Designing a nanobody against a carboxypeptidase regulatory-like domain

The target is the carboxypeptidase regulatory-like domain-containing protein from Adhaeretor mobilis.

Target sequence: MGCGQFAALALLLAVFGGCAEEVRNPNGRVLVTGEVQYNGKPLTGGSASFAVADNRRRKSRGLIKPDGTFIITNVPMGAVVISIETDSMYYGARDMYVEIPKKYTSYDTSGFTGEVKEEDNHFVLKLVDE

Starting nanobody, numbered sequentially along the chain: QVQLQESGGGLVQAGGSLRLSCAASGSTSSLFLMGWYRQAPGKEREFVAGIINTGSTYYADSVKGRFTISRDNDTVYLQMNSLKPEDTAVYYCAAIEVSRSGGRNSKSYWGQGTQVTVSS

Folding the sequences together gives this model.
């Protein structure tokens, strides 16, 4: 994994200043940051789940903080579908529960998609009522 | 347009403490996250800790309870207590800038790294 190994795979050399970082494991997992809004205000809890669009078993999720932000450190790379749930608030912090439209709770209906790359993965997810 | 300068690395005995600093300069107004990654020999670079522009903090499980990230203006600190030999790595400051337009426009910036060595 060090500098100079697999020199033929050094396609990303210029991105990191010459001495190549090795091509990362194509099944690797990377950091994703995000912001979730509901009706223009931060969604104050729940979780965001990312799954590879053509292999839903490759997935990860992260908790949404009260400021509407999340960081997930182990998201699989590739084309993804995203869902948001807040039912965890009901069972864990009922007095803070925020109900959201059910369409966002499924990868198939949420409308949230994107591409997770080796770097620069920030998502803004805007939920609205009907 | 953002430059990151780390300092504070060094050699320390197991159980000891170090404090890393990272000063950001340049066009810093759009920084969403500042934080730290580390890379030990023969391992992939891994997330250590981060602080976002609203003040929320995040930690890798391996450092929770021992490391504390904090921010003062454009400078981020990582207080590392109860250091272990497995914390030995090059620590990189990182920043994520997020553009207000387009929703997915982000850019990562990296420092040059500072060596932390924990001897037993």
């Amino acid at each position: 994994m060090g500098c100079g190994q697999f020199a033929a795979l050094a396609l990303l050399l210029a991105v990191f200043g010459g001495c190549a970082e090795e091509v990362r494991n194509p099944n690797g997992r990377v950091l994703v940051t995000g912001e979730v809004q509901y009706n223009g205000k931060p969604l104050t809890g729940g979780s965001a789940s990312f799954a590879v669009a053509d292999n839903r078993r490759r997935k990860s999720r992260g908790l949404i903080k009260p400021d509407g932000t999340f960081i997930i450190t182990n998201v699989p790379m590739g084309a993804v579908v995203i869902s948001i749930e807040t039912d965890s608030m009901y069972y864990g912090a009922r007095d803070m529960y925020v109900e959201i439209p059910k369409k966002y709770t499924s990868y198939d209906t949420s409308g949230f998609t994107g591409e997770v790359k080796e770097e620069d993965n920030h998502f803004v997810l805007k939920l609205v009522d009907e | 347009q953002v430059q990151l300068q780390e300092s504070g690395g060094g050699l320390v005995q197991a159980g000891g403490s170090l404090r890393l600093s990272c000063a950001a300069s340049g066009s810093t107004s759009s920084l969403f996250l500042m934080g730290w990654y580390r890379q030990a020999p023969g391992k992939e670079r891994e997330f250590v800790a981060g602080i976002i522009n609203t003040g929320s903090t995040y930690y890798a499980d391996s450092v929770k309870g021992r490391f504390t990230i904090s921010r003062d203006n454009d400078t981020v600190y990582l207080q590392m207590n109860s250091l272990k030999p497995e914390d030995t790595a090059v620590y990189y400051c990182a920043a994520i800038e997020v553009s207000r337009s387009g929703g997915r426009n982000s850019k990562s910036y990296w420092g040059q790294g500072t060596q932390v060595t924990v001897s037993s």

Every structure and outcome here is a computed prediction, and none rests on a binding measurement.

The first variant was I52->V, in the nanobody's CDR2, where the isoleucine rested against target T69. It outperformed the starting design by a wide margin in silico and became the baseline. The valine only grazed target D67, T69 and I71, while binder Y58 gained hydrogen bonds to the backbone of target T69 and F70. The shorter side chain may have let CDR2 settle more comfortably.

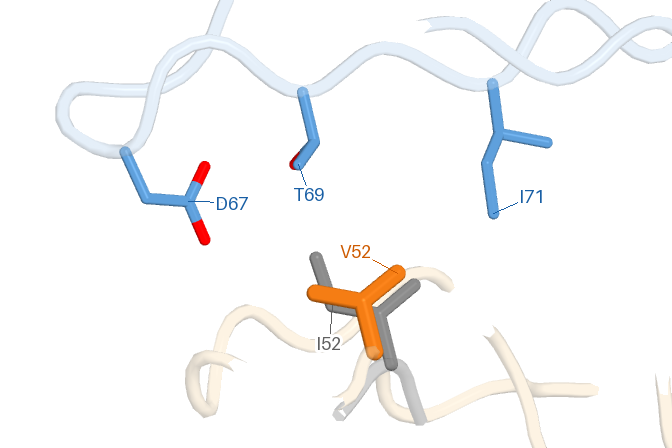
I52->V beside target D67, T69 and I71, with the old side chain in gray, the new one in orange and target residues in blue. Each close-up shows one of several predicted models, with close polar atoms joined by dashes; the text goes by what most predictions agree on, which may be fewer bonds.

F32->I changed a CDR1 residue whose ring lay against target T33, E35, T69 and H122. Predicted binding was sharply reduced, and F32 stayed. The variant could not be placed reliably on the target. Those target residues belong to separate strands, which a broad, flat ring can probably bridge better than a branched side chain.

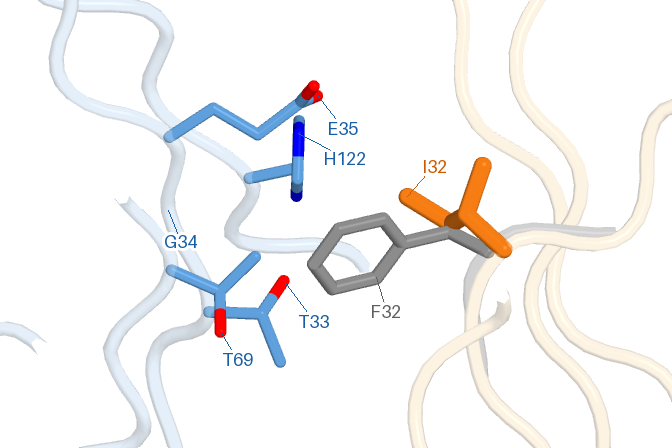
F32->I laid onto the baseline pose, with target T33, G34, E35, T69 and H122.

G103->P + S108->T altered CDR3, where G103 had no lasting target contact and S108 hydrogen-bonded to target D120 through both backbone and side chain. Predicted binding was essentially unchanged, and neither mutation was kept. The proline also stayed off the target. The threonine preserved the bonds to D120 and touched target E119, which gained a hydrogen bond from binder W110, but these additions brought no net benefit in this pairing.

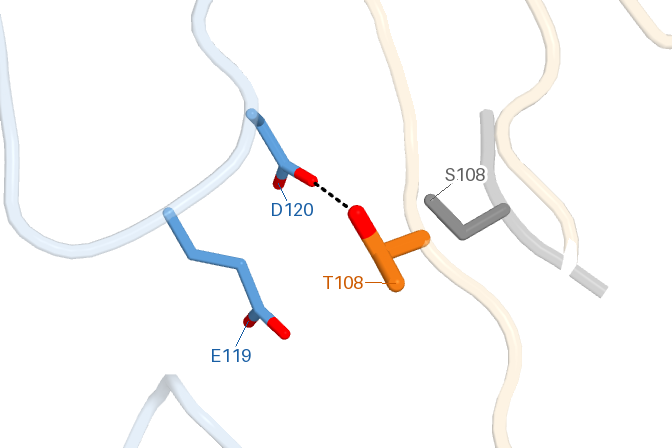
S108->T beside target E119 and D120.

Next came Y58->F + R100->Y. In CDR2, Y58 lay against target K65, F70 and I71 and hydrogen-bonded to T69 and the F70 backbone; in CDR3, R100 formed a salt bridge with target E35. The pair was predicted to stabilize the complex and became the baseline. F58 kept the ring contacts without the hydrogen bonds, and binder V52 settled against target T69. Y100 hydrogen-bonded to E35 and lay across both it and target V124. Covering more surface may have been worth more than an exposed salt bridge, though the gain cannot be assigned to either mutation.

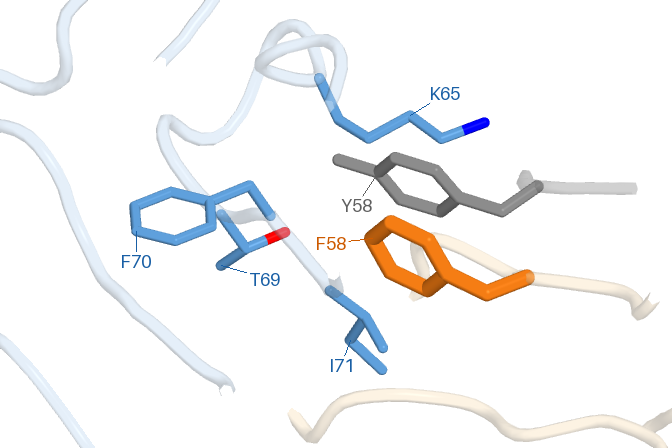
Y58->F beside target K65, T69, F70 and I71.

S56->E replaced a CDR2 serine that touched target K65 and hydrogen-bonded to target D67. It was predicted to be severely damaging and was dropped. No dependable binding pose emerged. Glutamate removes the hydroxyl and brings a longer, negative side chain toward D67, so both crowding and repulsion are plausible.

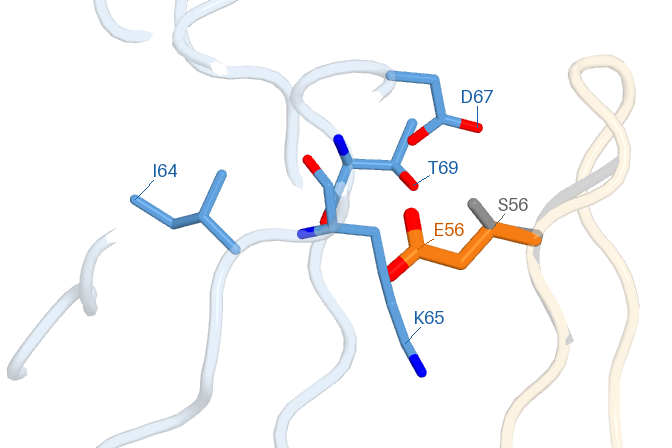
S56->E laid onto the baseline pose, with target I64, K65, D67 and T69.

V98->A trimmed a CDR3 residue that sat against target H122. This variant badly underperformed the baseline in silico, so the valine remained. Alanine still reached H122, but the nanobody shifted on the target. Valine's branched bulk may act as a spacer that sets the docking position.

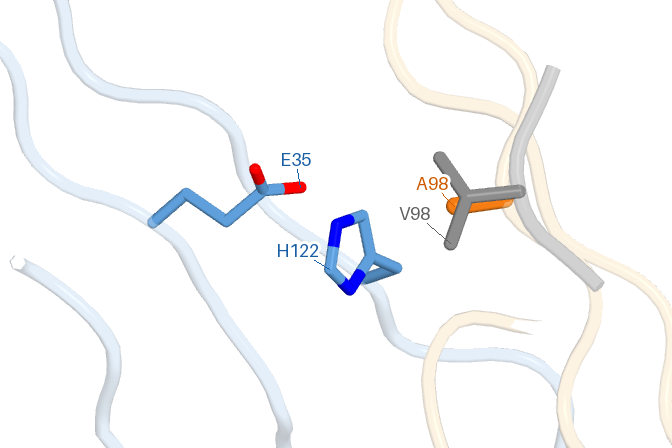
V98->A beside target E35 and H122.

In S106->K + S108->A, both in CDR3, the first serine had only brushed target D120, N121 and H122, while the second held D120 by hydrogen bonds. Predicted binding fell steeply, and the pair was discarded. K106 lay along those same target residues and bonded to the D120 backbone, and binder F58 picked up target T69, but A108 almost lost touch with D120. Losing that anchor is a likely cause, although the bulky lysine may have contributed.

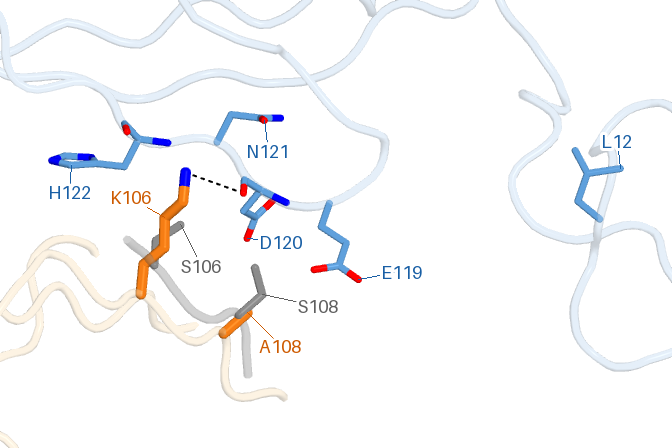
S106->K + S108->A with target L12, E119, D120, N121 and H122.

T54->I + I96->L combined a CDR2 threonine that touched and hydrogen-bonded to target D67 with a CDR3 isoleucine that skimmed target L31 and T33. The pair was predicted to destabilize the complex strongly and was not kept. I54 met D67 without a hydrogen bond, L96 leaned on T33, and binder V52 lost its contact with target T69. A nonpolar group against a carboxylate is a plausible penalty, but the leucine could share responsibility.

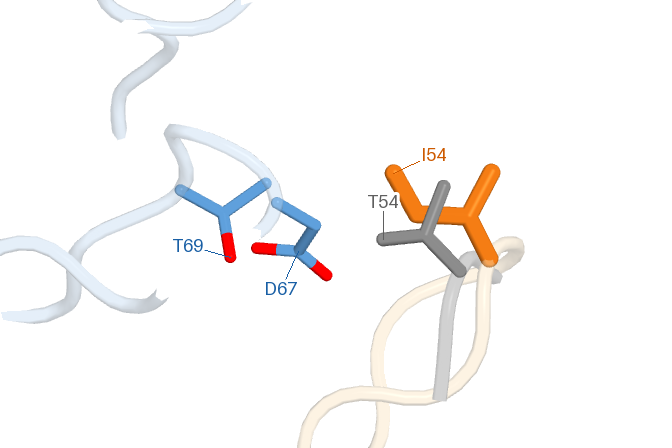
T54->I beside target D67 and T69.

R104->N + S108->T changed a CDR3 arginine that scarcely reached target D120, along with the serine bonded to that same aspartate. Predicted binding improved, making this the baseline. N104 rested on target V124. T108 again kept the D120 bonds and touched target E119, and the hydrogen bond from binder W110 to E119 reappeared. Since S108->T had been neutral alongside G103->P, the asparagine may be the larger contributor, though neither was tested alone.

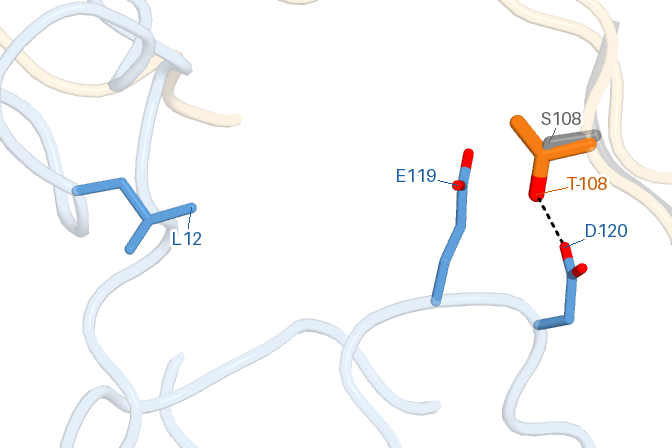
S108->T with target L12, E119 and D120.

F58->Y + T108->A restored the hydroxyl to the ring lying on target K65, F70 and I71, and shortened the threonine that engaged target E119 and D120. The variant underperformed in silico, leaving the baseline in place. Y58 recovered its hydrogen bonds to target T69 and F70. A108 held D120 only through its backbone, and the bonds from binder S106 to D120 and binder W110 to E119 disappeared. The regained CDR2 bonds apparently did not make up for a looser CDR3, or carried a cost of their own.

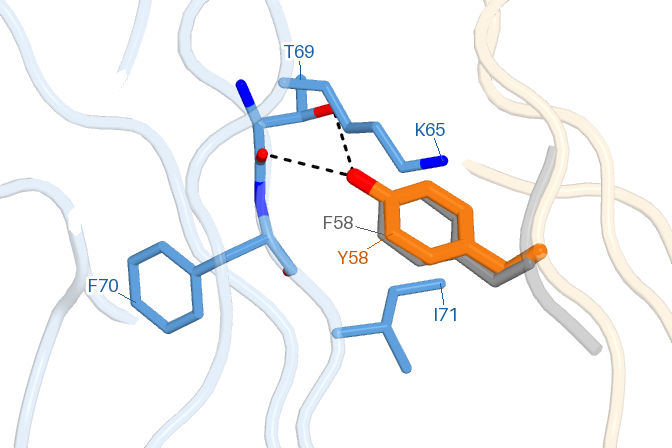
F58->Y beside target K65, T69, F70 and I71.

M34->R + S106->A paired a CDR1 methionine that made no consistent target contact with the serine now bonded to the backbone of target D120. The combination was predicted to be tolerated, with no gain, and was not adopted. R34 stayed clear of the target and A106 simply rested against D120, suggesting that the serine's bond was dispensable.

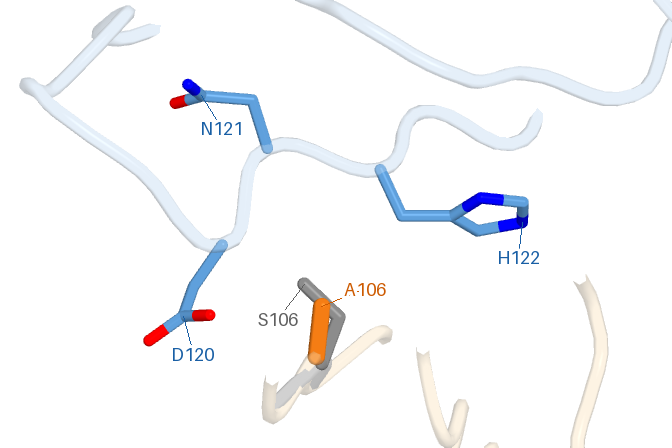
S106->A beside target D120, N121 and H122.

F32->N + N104->F replaced the ring spanning target T33, E35, T69 and H122, and the asparagine on target V124. Predicted binding was greatly reduced, and both were dropped. The model found no convincing placement for the nanobody. This echoed F32->I, so losing the ring at 32 could be explanation enough, leaving the effect of F104 unknown.

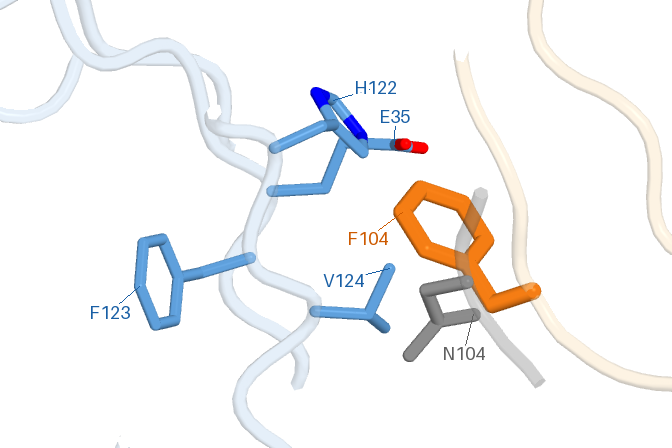
N104->F laid onto the baseline pose, with target E35, H122, F123 and V124.

S56->D + K107->Y involved the serine between target K65 and D67 and a CDR3 lysine at the fringe of target D120. The variant fell far short of the baseline in silico and was set aside. Y107 remained just as peripheral. D56 still touched K65 but placed its negative charge near D67, and the backbone hydrogen bond from binder T57 to K65 was lost. As with glutamate, an acid at 56 looks like the main problem.

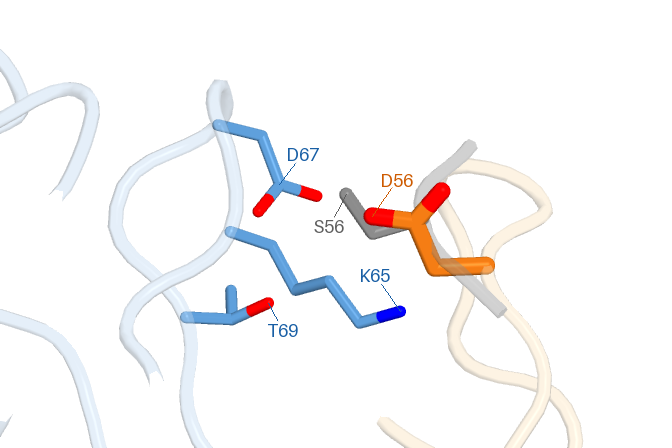
S56->D beside target K65, D67 and T69.

T54->R + T108->G changed the threonines bonded to target D67 and target D120, respectively. Predicted binding stayed about level, and the baseline was retained. R54 stretched along target D67 and T69, bonded to the D67 backbone and formed a salt bridge with target E35, while binder S56 added a backbone bond to D67. G108 kept only its backbone bond to D120, and binder W110 let go of target E119. Gains in CDR2 may have offset losses in CDR3.

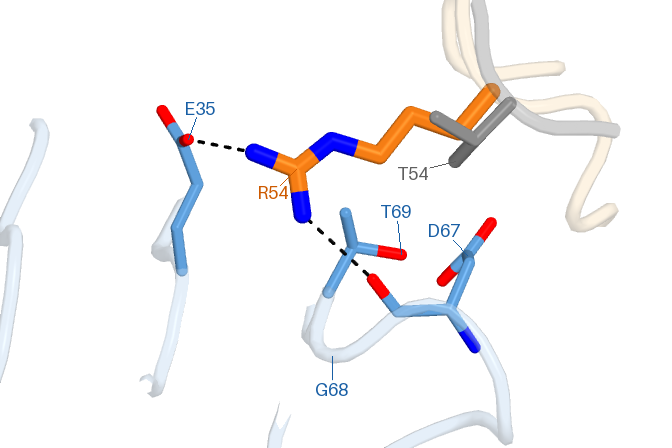
T54->R with target E35, D67, G68 and T69.

T54->F + F58->A put a ring in place of the threonine on target D67 and removed the one covering target K65, F70 and I71. This was predicted to be highly damaging, and neither mutation was carried forward. F54 touched D67 without bonding to it, and A58 reached only I71. Binder V52 also met I71, but binder T57 lost its backbone bond to K65. Both the missing polar partner for D67 and the uncovered surface probably hurt.

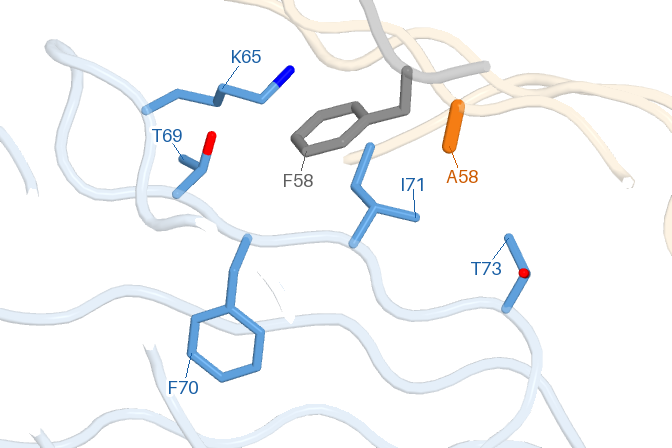
F58->A with target K65, T69, F70, I71 and T73.

S56->Y + V98->N replaced the serine on target K65 and D67 and the valine against target H122. The pair was predicted to destabilize the complex heavily and was rejected. Y56 spread over target K65, P66 and D67, but its hydrogen bond to D67 was gone, as was that of binder T57 to K65. N98 kept the H122 contact and bonded to target E35. Either mutation could be responsible, and since tyrosine is uncharged, position 56 may be sensitive to more than repulsion.

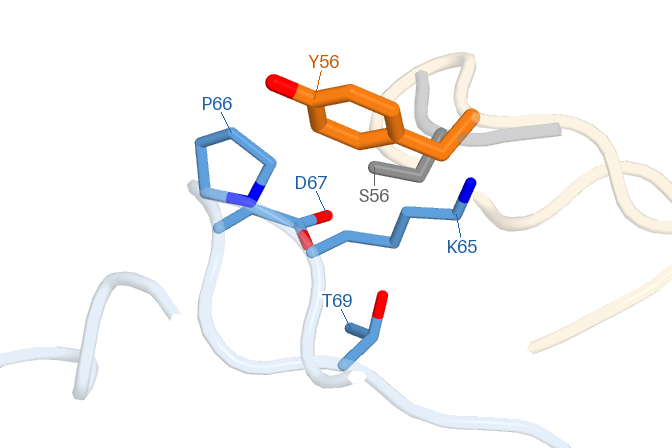
S56->Y with target K65, P66, D67 and T69.

The best design overall carried I52->V + Y58->F + R100->Y + R104->N + S108->T. It far outperformed the starting nanobody in silico, with a confidently modelled interface.

Final sequence: QVQLQESGGGLVQAGGSLRLSCAASGSTSSLFLMGWYRQAPGKEREFVAGIVNTGSTFYADSVKGRFTISRDNDTVYLQMNSLKPEDTAVYYCAAIEVSYSGGNNSKTYWGQGTQVTVSS

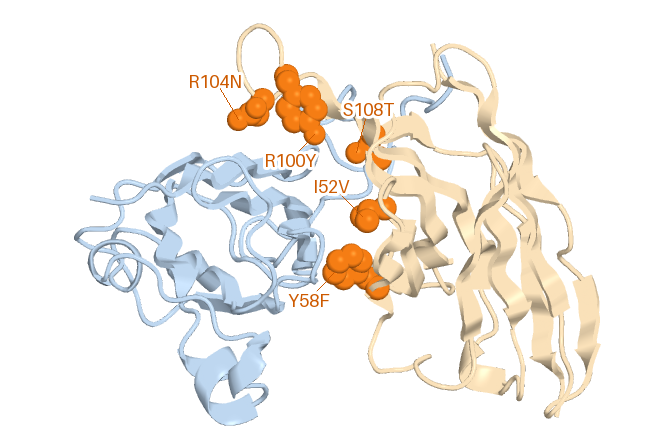
The final complex, with the target in pale blue, the nanobody in pale orange and side chains that differ from the start as orange spheres.

The predictions favor a binder that covers this target's strands with rings and compact nonpolar side chains. Binder F32 spans target T33, E35, T69 and H122, an aromatic at binder 58 covers target K65, F70 and I71, and valines suit binder 52 and 98. Binder L33 on target I71 and binder F47 on target L31 and T73 extend that surface, though neither was varied. Binder Y100 and N104, each introduced alongside another mutation, reach target V124.

At the target's acidic loops, the predictions favor hydrogen-bond donors: serine at binder 56 and threonine or possibly arginine at binder 54 for target D67, and threonine or serine at binder 108 for target D120. They argue against removing the rings at binder 32 or 58, shrinking binder V98, placing acidic or bulky residues at binder 56, and putting nonpolar side chains at binder 54, although several of these warnings rest on paired mutations.